# Mutating a two-helix minibinder against a Xanthomonadales PIN domain

The starting design was a 66-residue minibinder that laid two helices against its target, a PIN domain-containing protein from Xanthomonadales. All structures and binding outcomes described here were computed predictions, not measurements.

Target sequence: MSAQPPRIVLDSNVCLDLFAFQAPDLAPLLAALHSGAIEAVTDVECRAEWQRVLTYPQLKLDPAARERSLLDYDRWLRVLAHDADAQTVALPRCADPDDQKFLELALAANARWLLTRDHALLVLGRRTARAGLFEILTARAWVALRNLRGDTATPA

Starting design: QSAREELRRLREEYRGYYEEIFEELRAALASGGGNSEALRAALAEFEEQEREFEREFDRMERALSQ

This is the structural model for those sequences.
């Protein structure tokens, strides 16, 4: 059977850097999404936050950039249906309750990584890793580690 | 008191976990492994995150001391 790509969860700020601002140092992350080397996932609640974030006036996104960002997100992140109440006993509690949904999604999707810049999520990374659930990293750390580890782990 | 001990434990867990990642990136940069631009960007980001994280923990500790 063909191997399934590992799953990844991206918080809204990583999605902004990737789709709205098109940060050049995140190009390897975008390439991994485009090639299918990883599968980015979302759910109804996380997608709703993305839609709200794109309306924030401090981002200064013109309507075309907002529309492209909405389309890119929906093109590259797969919406999963899952029971938000199931199997939350293993998850640490995030001090920011608005961020708990990303932890729940990562657990439900059996994701390998949750990418974020939010300290309220990052402080939980040792606990999720030690529990065998997922790693919590910044997007730049993920890119640097994948370039390093990918060079050593490339199969024939 | 219990809250203060939990905060100290969380702070130690954060430091230990991300320090290991930071040292892996630093060693790779020093040895010429990987993509140097990606390594420098991740290290610079990690240093900034560490400063912000320490400030946030200091604020939380002060709040518990009041």

Residues numbered above 100 belong to the target, and all others named here belong to the binder.

On binder helix 1, Glu6 and Glu13 formed salt bridges with Arg127, while Tyr14, Tyr17 and Tyr18 covered the target helix running from Leu122 to Ala129. Further along, Glu24, Leu25 and Ala28 met another target helix around Leu145. Binder helix 2 ran back with Ala38 against Ala144, Ala42 and Glu45 against Arg140, and Gln49, Phe53 and Glu56 gathered around His119.

## 1. Alanine in place of Glu23

The read on alanine in place of Glu23 was a large predicted loss in affinity relative to the starting design. Glu23, on helix 1, had no stable contact with the target, yet the variant could not be placed reliably against it. The contacts did not explain this result.

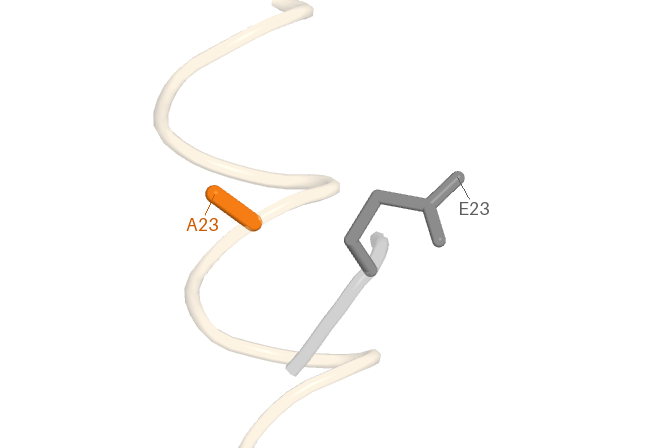
Alanine in place of Glu23, with no target residue near enough to draw; close-ups show old side chains in gray, new ones in orange and target residues in blue. Only one of the repeated predictions is pictured each time, with dashes for its possible hydrogen bonds; the description keeps to bonds found in a majority of the models.

## 2. Glutamine in place of Gly16

The variant with glutamine in place of Gly16 was predicted to keep roughly the affinity of the running best. Both residues only grazed Arg126 from helix 1, so the added side chain found no new partner. The mutation was not kept.

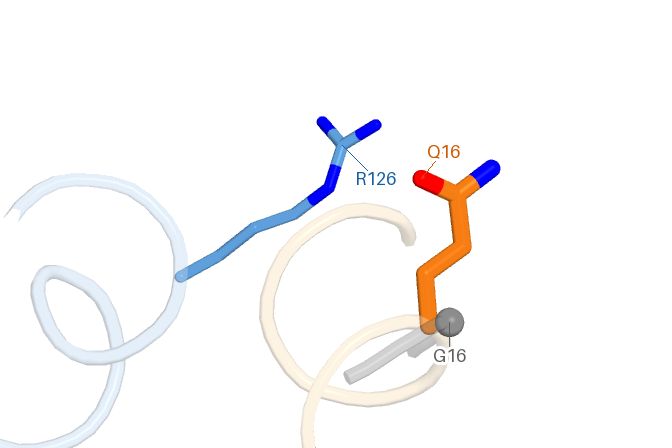
Glutamine in place of Gly16, beside target Arg126.

## 3. Histidine in place of Gln49

Within the binder, histidine in place of Gln49 decreased the predicted affinity. Gln49 had hydrogen-bonded to His119 from helix 2, and the variant had no well-defined binding mode. A rigid, polar ring may have fitted this spot less well than a more flexible side chain.

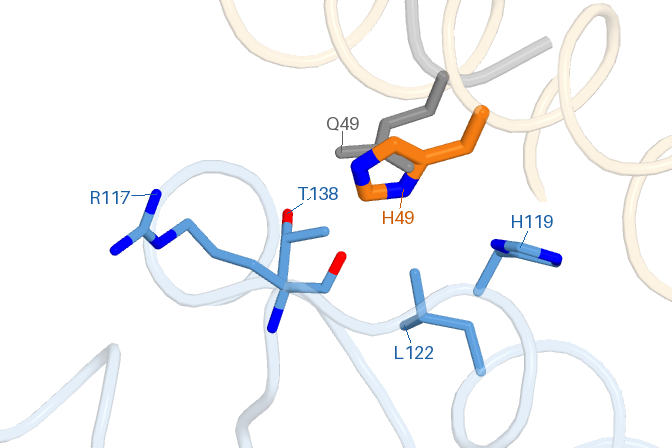
Histidine in place of Gln49, with target Arg117, His119, Leu122 and Thr138.

## 4. Mutations at Glu13, Tyr14 and Ala42

Glycine in place of Glu13, threonine in place of Tyr14 and aspartate in place of Ala42 read as a large loss in computed affinity. No dependable complex emerged. The mutations removed the side chain that paired with Arg127, took a ring off Leu122 and Val123, and put a charge where a methyl group had rested on Arg140. Glycine also tends to destabilize helices, but no single cause could be isolated.

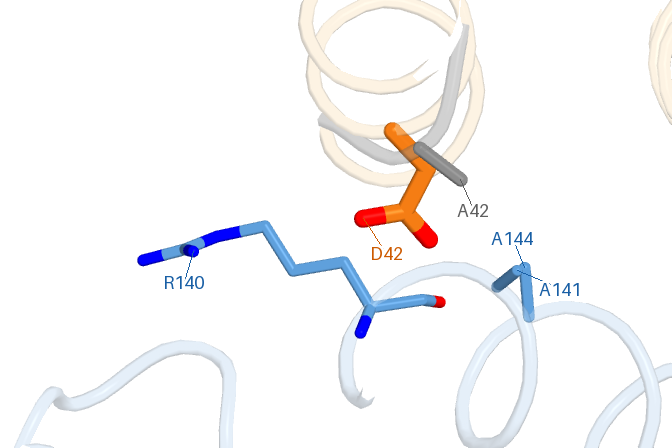
Aspartate in place of Ala42, overlaid on the earlier design's pose, with target Arg140, Ala141 and Ala144.

## 5. Phenylalanine in place of Ile21

The variant with phenylalanine in place of Ile21 was expected to lose much of its affinity. Ile21, on helix 1, had only brushed Leu137 and Leu145, but with the ring there the binder's placement became uncertain. The space may have been too tight for a bulky, rigid group.

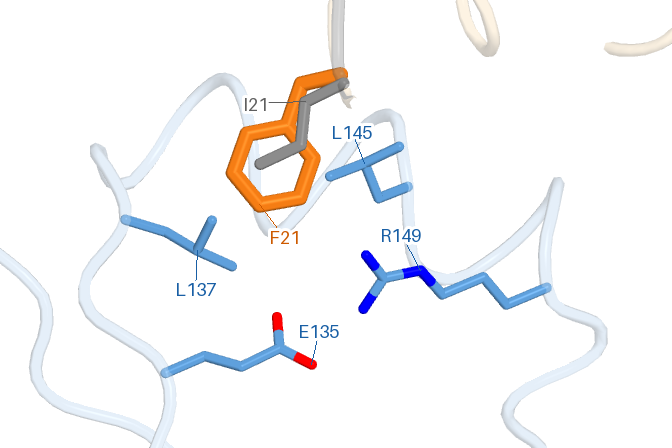
Phenylalanine in place of Ile21, with target Glu135, Leu137, Leu145 and Arg149.

## 6. Methionine in place of Phe53

On helix 2, methionine in place of Phe53 increased the predicted affinity, and this design became the running best. Met53 lay against His119 and Val123, as the ring had. Nearby, Gln49 and Glu56 lost their hydrogen bonds to His119, and Gln49 came to rest on Leu122. A flexible hydrophobic chain may have let the helix settle more comfortably on this patch.

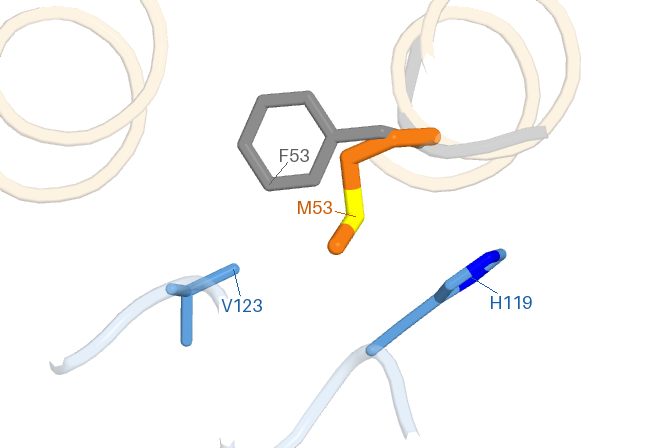
Methionine in place of Phe53, with target His119 and Val123.

## 7. Mutations at Glu20, Ile21 and Phe46

The read on aspartate in place of Glu20, methionine in place of Ile21 and tyrosine in place of Phe46 was a predicted gain in affinity. All three were carried forward.

Asp20 formed a salt bridge with Arg126, which Glu20 had hardly reached, while Met21 remained in light contact. Phe46 had lacked a stable partner, but Tyr46 packed against Leu122, Thr138 and Ala141 and hydrogen-bonded to the Thr138 backbone. Tyr17 also gained packing on Leu122 and Val123 and a hydrogen bond to the Ile136 backbone, while Glu6, Leu10 and Glu13 each lost a contact. The new polar bonds plausibly anchored the middle of the interface, though the credit could not be assigned to one mutation.

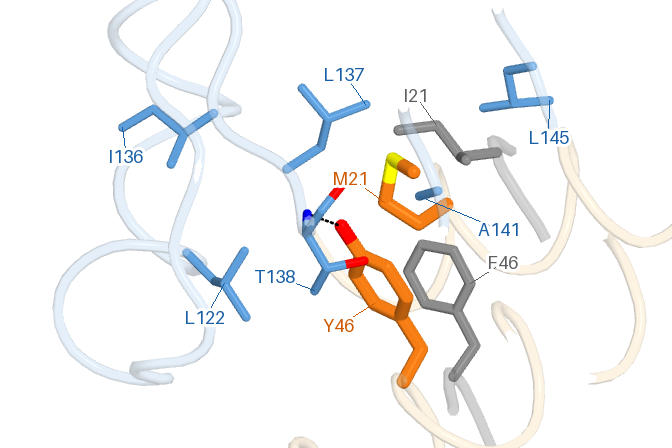
Tyrosine in place of Phe46 and methionine in place of Ile21, with target Leu122, Leu137, Thr138, Ala141 and Leu145.

## 8. Leucine in place of Arg4

The variant with leucine in place of Arg4 was modelled as binding about as well as the running best, and was not kept. Neither residue engaged the target from this spot near the start of helix 1, which probably explained the indifference.

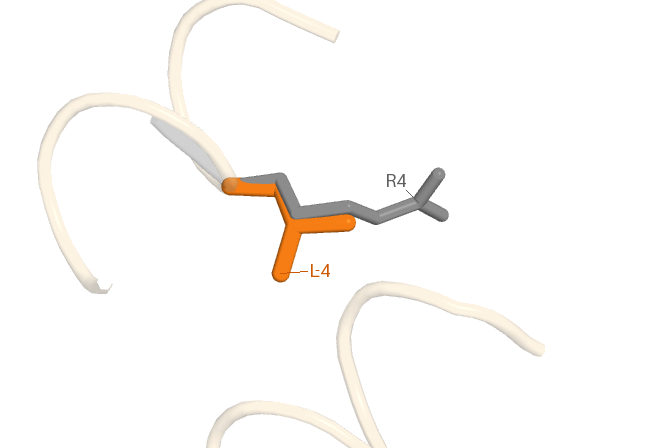
Leucine in place of Arg4, with no target residue near enough to draw.

## 9. Mutations at Ala41, Tyr46 and Glu56

Within helix 2, leucine in place of Ala41, proline in place of Tyr46 and glutamine in place of Glu56 sharply decreased the predicted affinity. The binder found no reliable position. Ala41 and Glu56 had only skimmed Arg140 and His119, respectively. Proline was the likeliest culprit, since it removes the tyrosine's contacts and disrupts helices, but it was not tested alone.

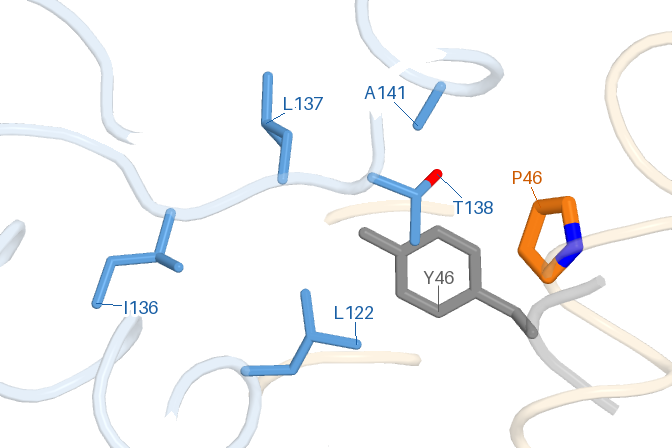
Proline in place of Tyr46, with target Leu122, Thr138 and Ala141.

## 10. Phenylalanine in place of Tyr17

Phenylalanine in place of Tyr17 read as a large loss in modelled affinity. The ring still covered Leu122 and Val123, and touched Arg126 instead of Gly125, but without the hydroxyl it could not bond to the Ile136 backbone. Packing elsewhere was both gained and lost, so the missing hydrogen bond was the simplest explanation.

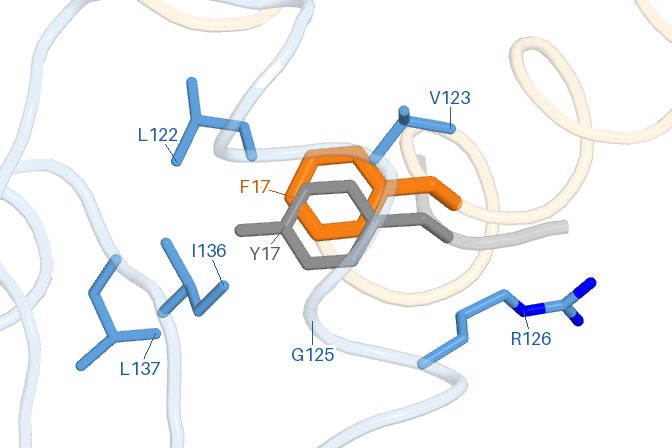
Phenylalanine in place of Tyr17, with target Leu122, Val123, Gly125, Arg126 and Ile136.

## 11. Glutamate in place of Ala38

The variant with glutamate in place of Ala38 was predicted to roughly match the affinity of the running best, and was set aside. Glu38, early in helix 2, kept the contact with Ala144, added Val143 and formed a salt bridge with Arg146. Exposed ion pairs compete with water, which may be why the extra contacts brought no clear benefit.

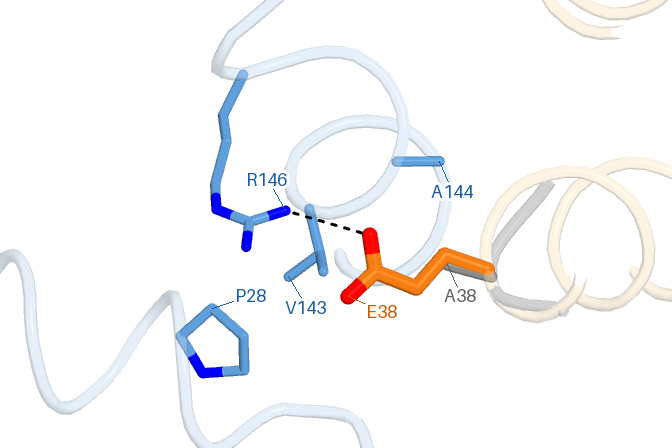
Glutamate in place of Ala38, with target Val143, Ala144 and Arg146.

## 12. Glutamate in place of Met21

Within helix 1, glutamate in place of Met21 decreased the computed affinity. Met21 had lightly touched Leu137, Ala141 and Leu145, whereas Glu21 paired with Arg149, and packing shifted around Leu122 and Val123. The salt bridge probably failed to repay the cost of placing a charge beside a hydrophobic patch.

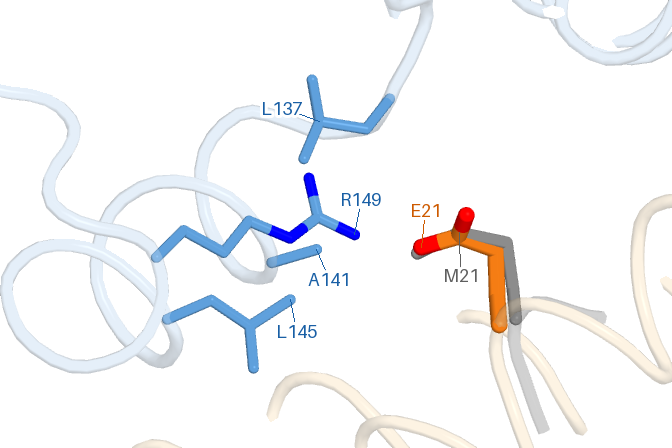
Glutamate in place of Met21, with target Leu137, Ala141, Leu145 and Arg149.

## 13. Glutamine in place of Tyr18

The read on glutamine in place of Tyr18 was a steep predicted drop in affinity. In the running best, Tyr18 had leaned on Val123, but Gln18 made no lasting contact. On the other helix, Gln49 let go of Leu122 and the Arg117 backbone and moved against His119. The ring may therefore have supported its neighbours as well as covering the target.

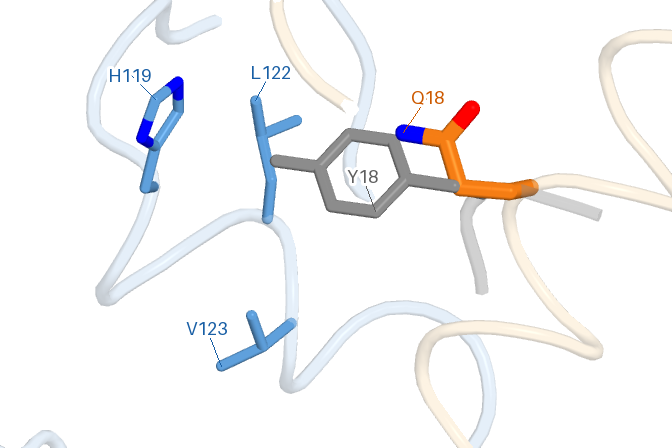
Glutamine in place of Tyr18, with target His119, Leu122 and Val123.

## 14. Mutations at Gly16, Glu24 and Tyr46

The variant with serine in place of Gly16, methionine in place of Glu24 and arginine in place of Tyr46 was expected to bind far more weakly. It had no convincing bound arrangement. The mutations removed both the Glu24 carboxylate that paired with Arg149 and the tyrosine that bonded to Thr138. A new positive charge may also have been repelled by this arginine-rich surface, but the effects could not be separated.

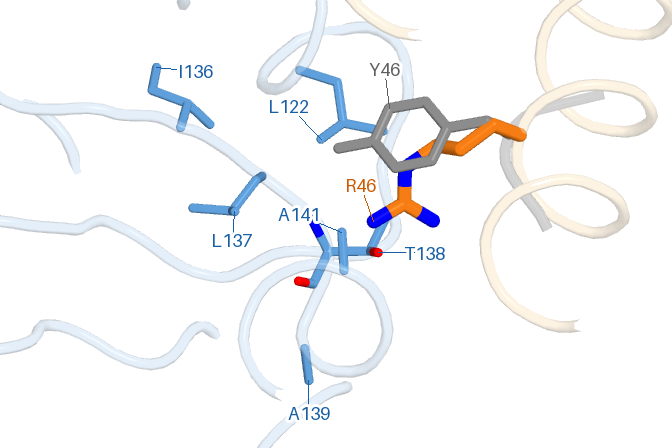
Arginine in place of Tyr46, overlaid on the earlier design's pose, with target Leu122, Thr138 and Ala141.

## 15. Leucine in place of Gln49

Within the binder, leucine in place of Gln49 increased the predicted affinity and was carried into the running best. Gln49 had touched Leu122 and bonded to the Arg117 backbone. Leu49 instead packed against His119, with a backbone hydrogen bond to the same residue. Tyr18 gained a hydrogen bond to His119 and Glu45 a salt bridge with Arg117, while Tyr46 lost touch with Ala141. Unlike the histidine tried earlier, leucine offered a purely nonpolar surface, perhaps leaving these polar partners free for its neighbours.

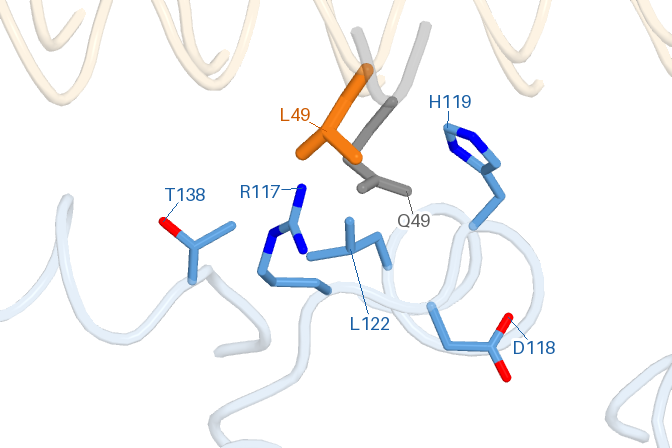
Leucine in place of Gln49, with target Arg117, His119, Leu122 and Thr138.

## 16. Phenylalanine in place of Tyr17, with Leu49 present

Phenylalanine in place of Tyr17, made on the new running best, read as a loss in predicted affinity. As in design 10, the ring stayed on Leu122 and Val123 but the bond to Ile136 disappeared. The penalty was smaller this time, possibly cushioned by new contacts of Leu39 with Leu148 and Tyr46 with Ala141.

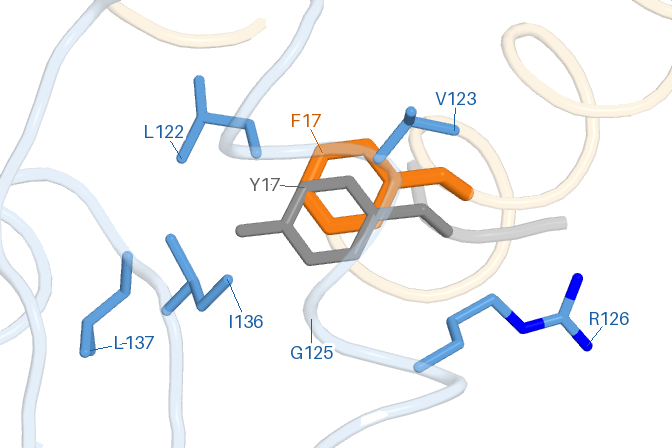
Phenylalanine in place of Tyr17, with target Leu122, Val123, Arg126 and Ile136.

## 17. Mutations at Gly16, Tyr17 and Tyr46

The variant with glutamate in place of Gly16, phenylalanine in place of Tyr17 and serine in place of Tyr46 was predicted to lose a great deal of affinity. Glu16 gained a salt bridge with Arg126, but Phe17 lacked the bond to Ile136, and Ser46 made no stable contact. Losing both tyrosine bonds to the target backbone probably outweighed the new ion pair.

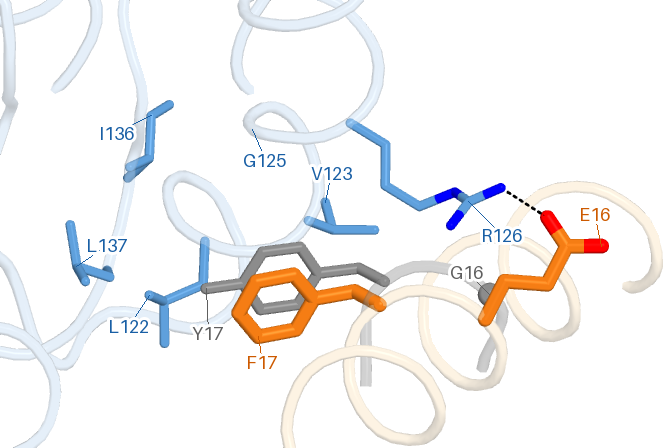
Phenylalanine in place of Tyr17 and glutamate in place of Gly16, with target Leu122, Val123, Arg126 and Ile136.

## 18. Mutations at Tyr14, Gly16 and Tyr46

Together, tryptophan in place of Tyr14, glutamate in place of Gly16 and isoleucine in place of Tyr46 left the predicted affinity about the same, and were not kept. Trp14 held Val123 but not His119, Ile46 gave up Thr138, and Tyr17 and Tyr18 lost contacts too. In exchange, Glu16 formed salt bridges with Arg126 and Arg130, Glu6 paired with Arg127 again, and Glu13 packed against Arg126 and Arg127. The gains along the arginines may have offset the losses.

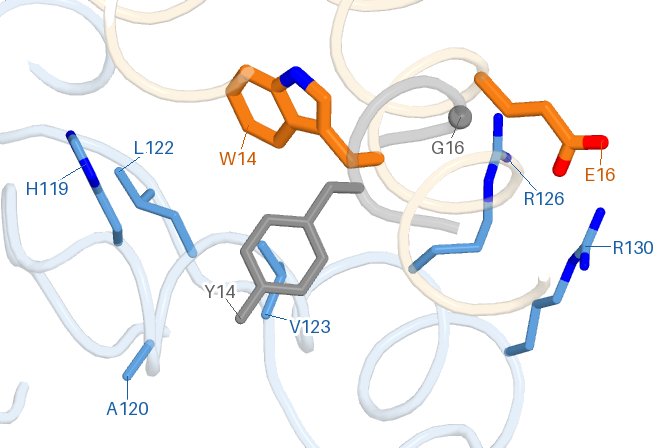
Tryptophan in place of Tyr14 and glutamate in place of Gly16, with target His119, Val123, Arg126 and Arg130.

## The final design

Design 15 was the best overall, with a predicted affinity far above that of the start and a confidently modelled interface. It carried five new residues: Asp20, Met21, Tyr46, Leu49 and Met53.

Final sequence: QSAREELRRLREEYRGYYEDMFEELRAALASGGGNSEALRAALAEYEELEREMEREFDRMERALSQ

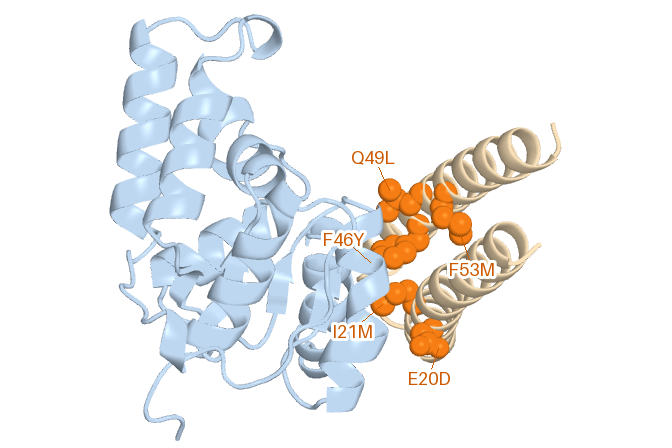
The whole final complex, with the target in pale blue, the binder in pale orange and side chains that differ from the start as orange spheres.

## What this target wants from a binder

The predictions favored tyrosines that combined packing with hydrogen bonding at the centre of the interface. The clearest case was Tyr17, which covered Leu122 and Val123 and bonded to the Ile136 backbone; phenylalanine fell short there twice. Tyr18, beside His119, was strongly preferred to glutamine. Tyr46 bonded to the Thr138 backbone, although it was only changed alongside other residues and one design held level without it.

Around that centre, the predictions favored nonaromatic hydrophobic side chains: leucine at 49 and methionine at 53 against His119, and methionine or isoleucine at 21 near Leu137. Acidic residues at 13, 20 and 45 met the target's arginines, but an added salt bridge alone did not improve predicted binding at either 21 or 38.

The predictions argued against phenylalanine or glutamate at 21, histidine at 49 and, less certainly, proline, arginine or serine at 46. They also favored keeping Glu23 over alanine, even though it made no stable contact with the target.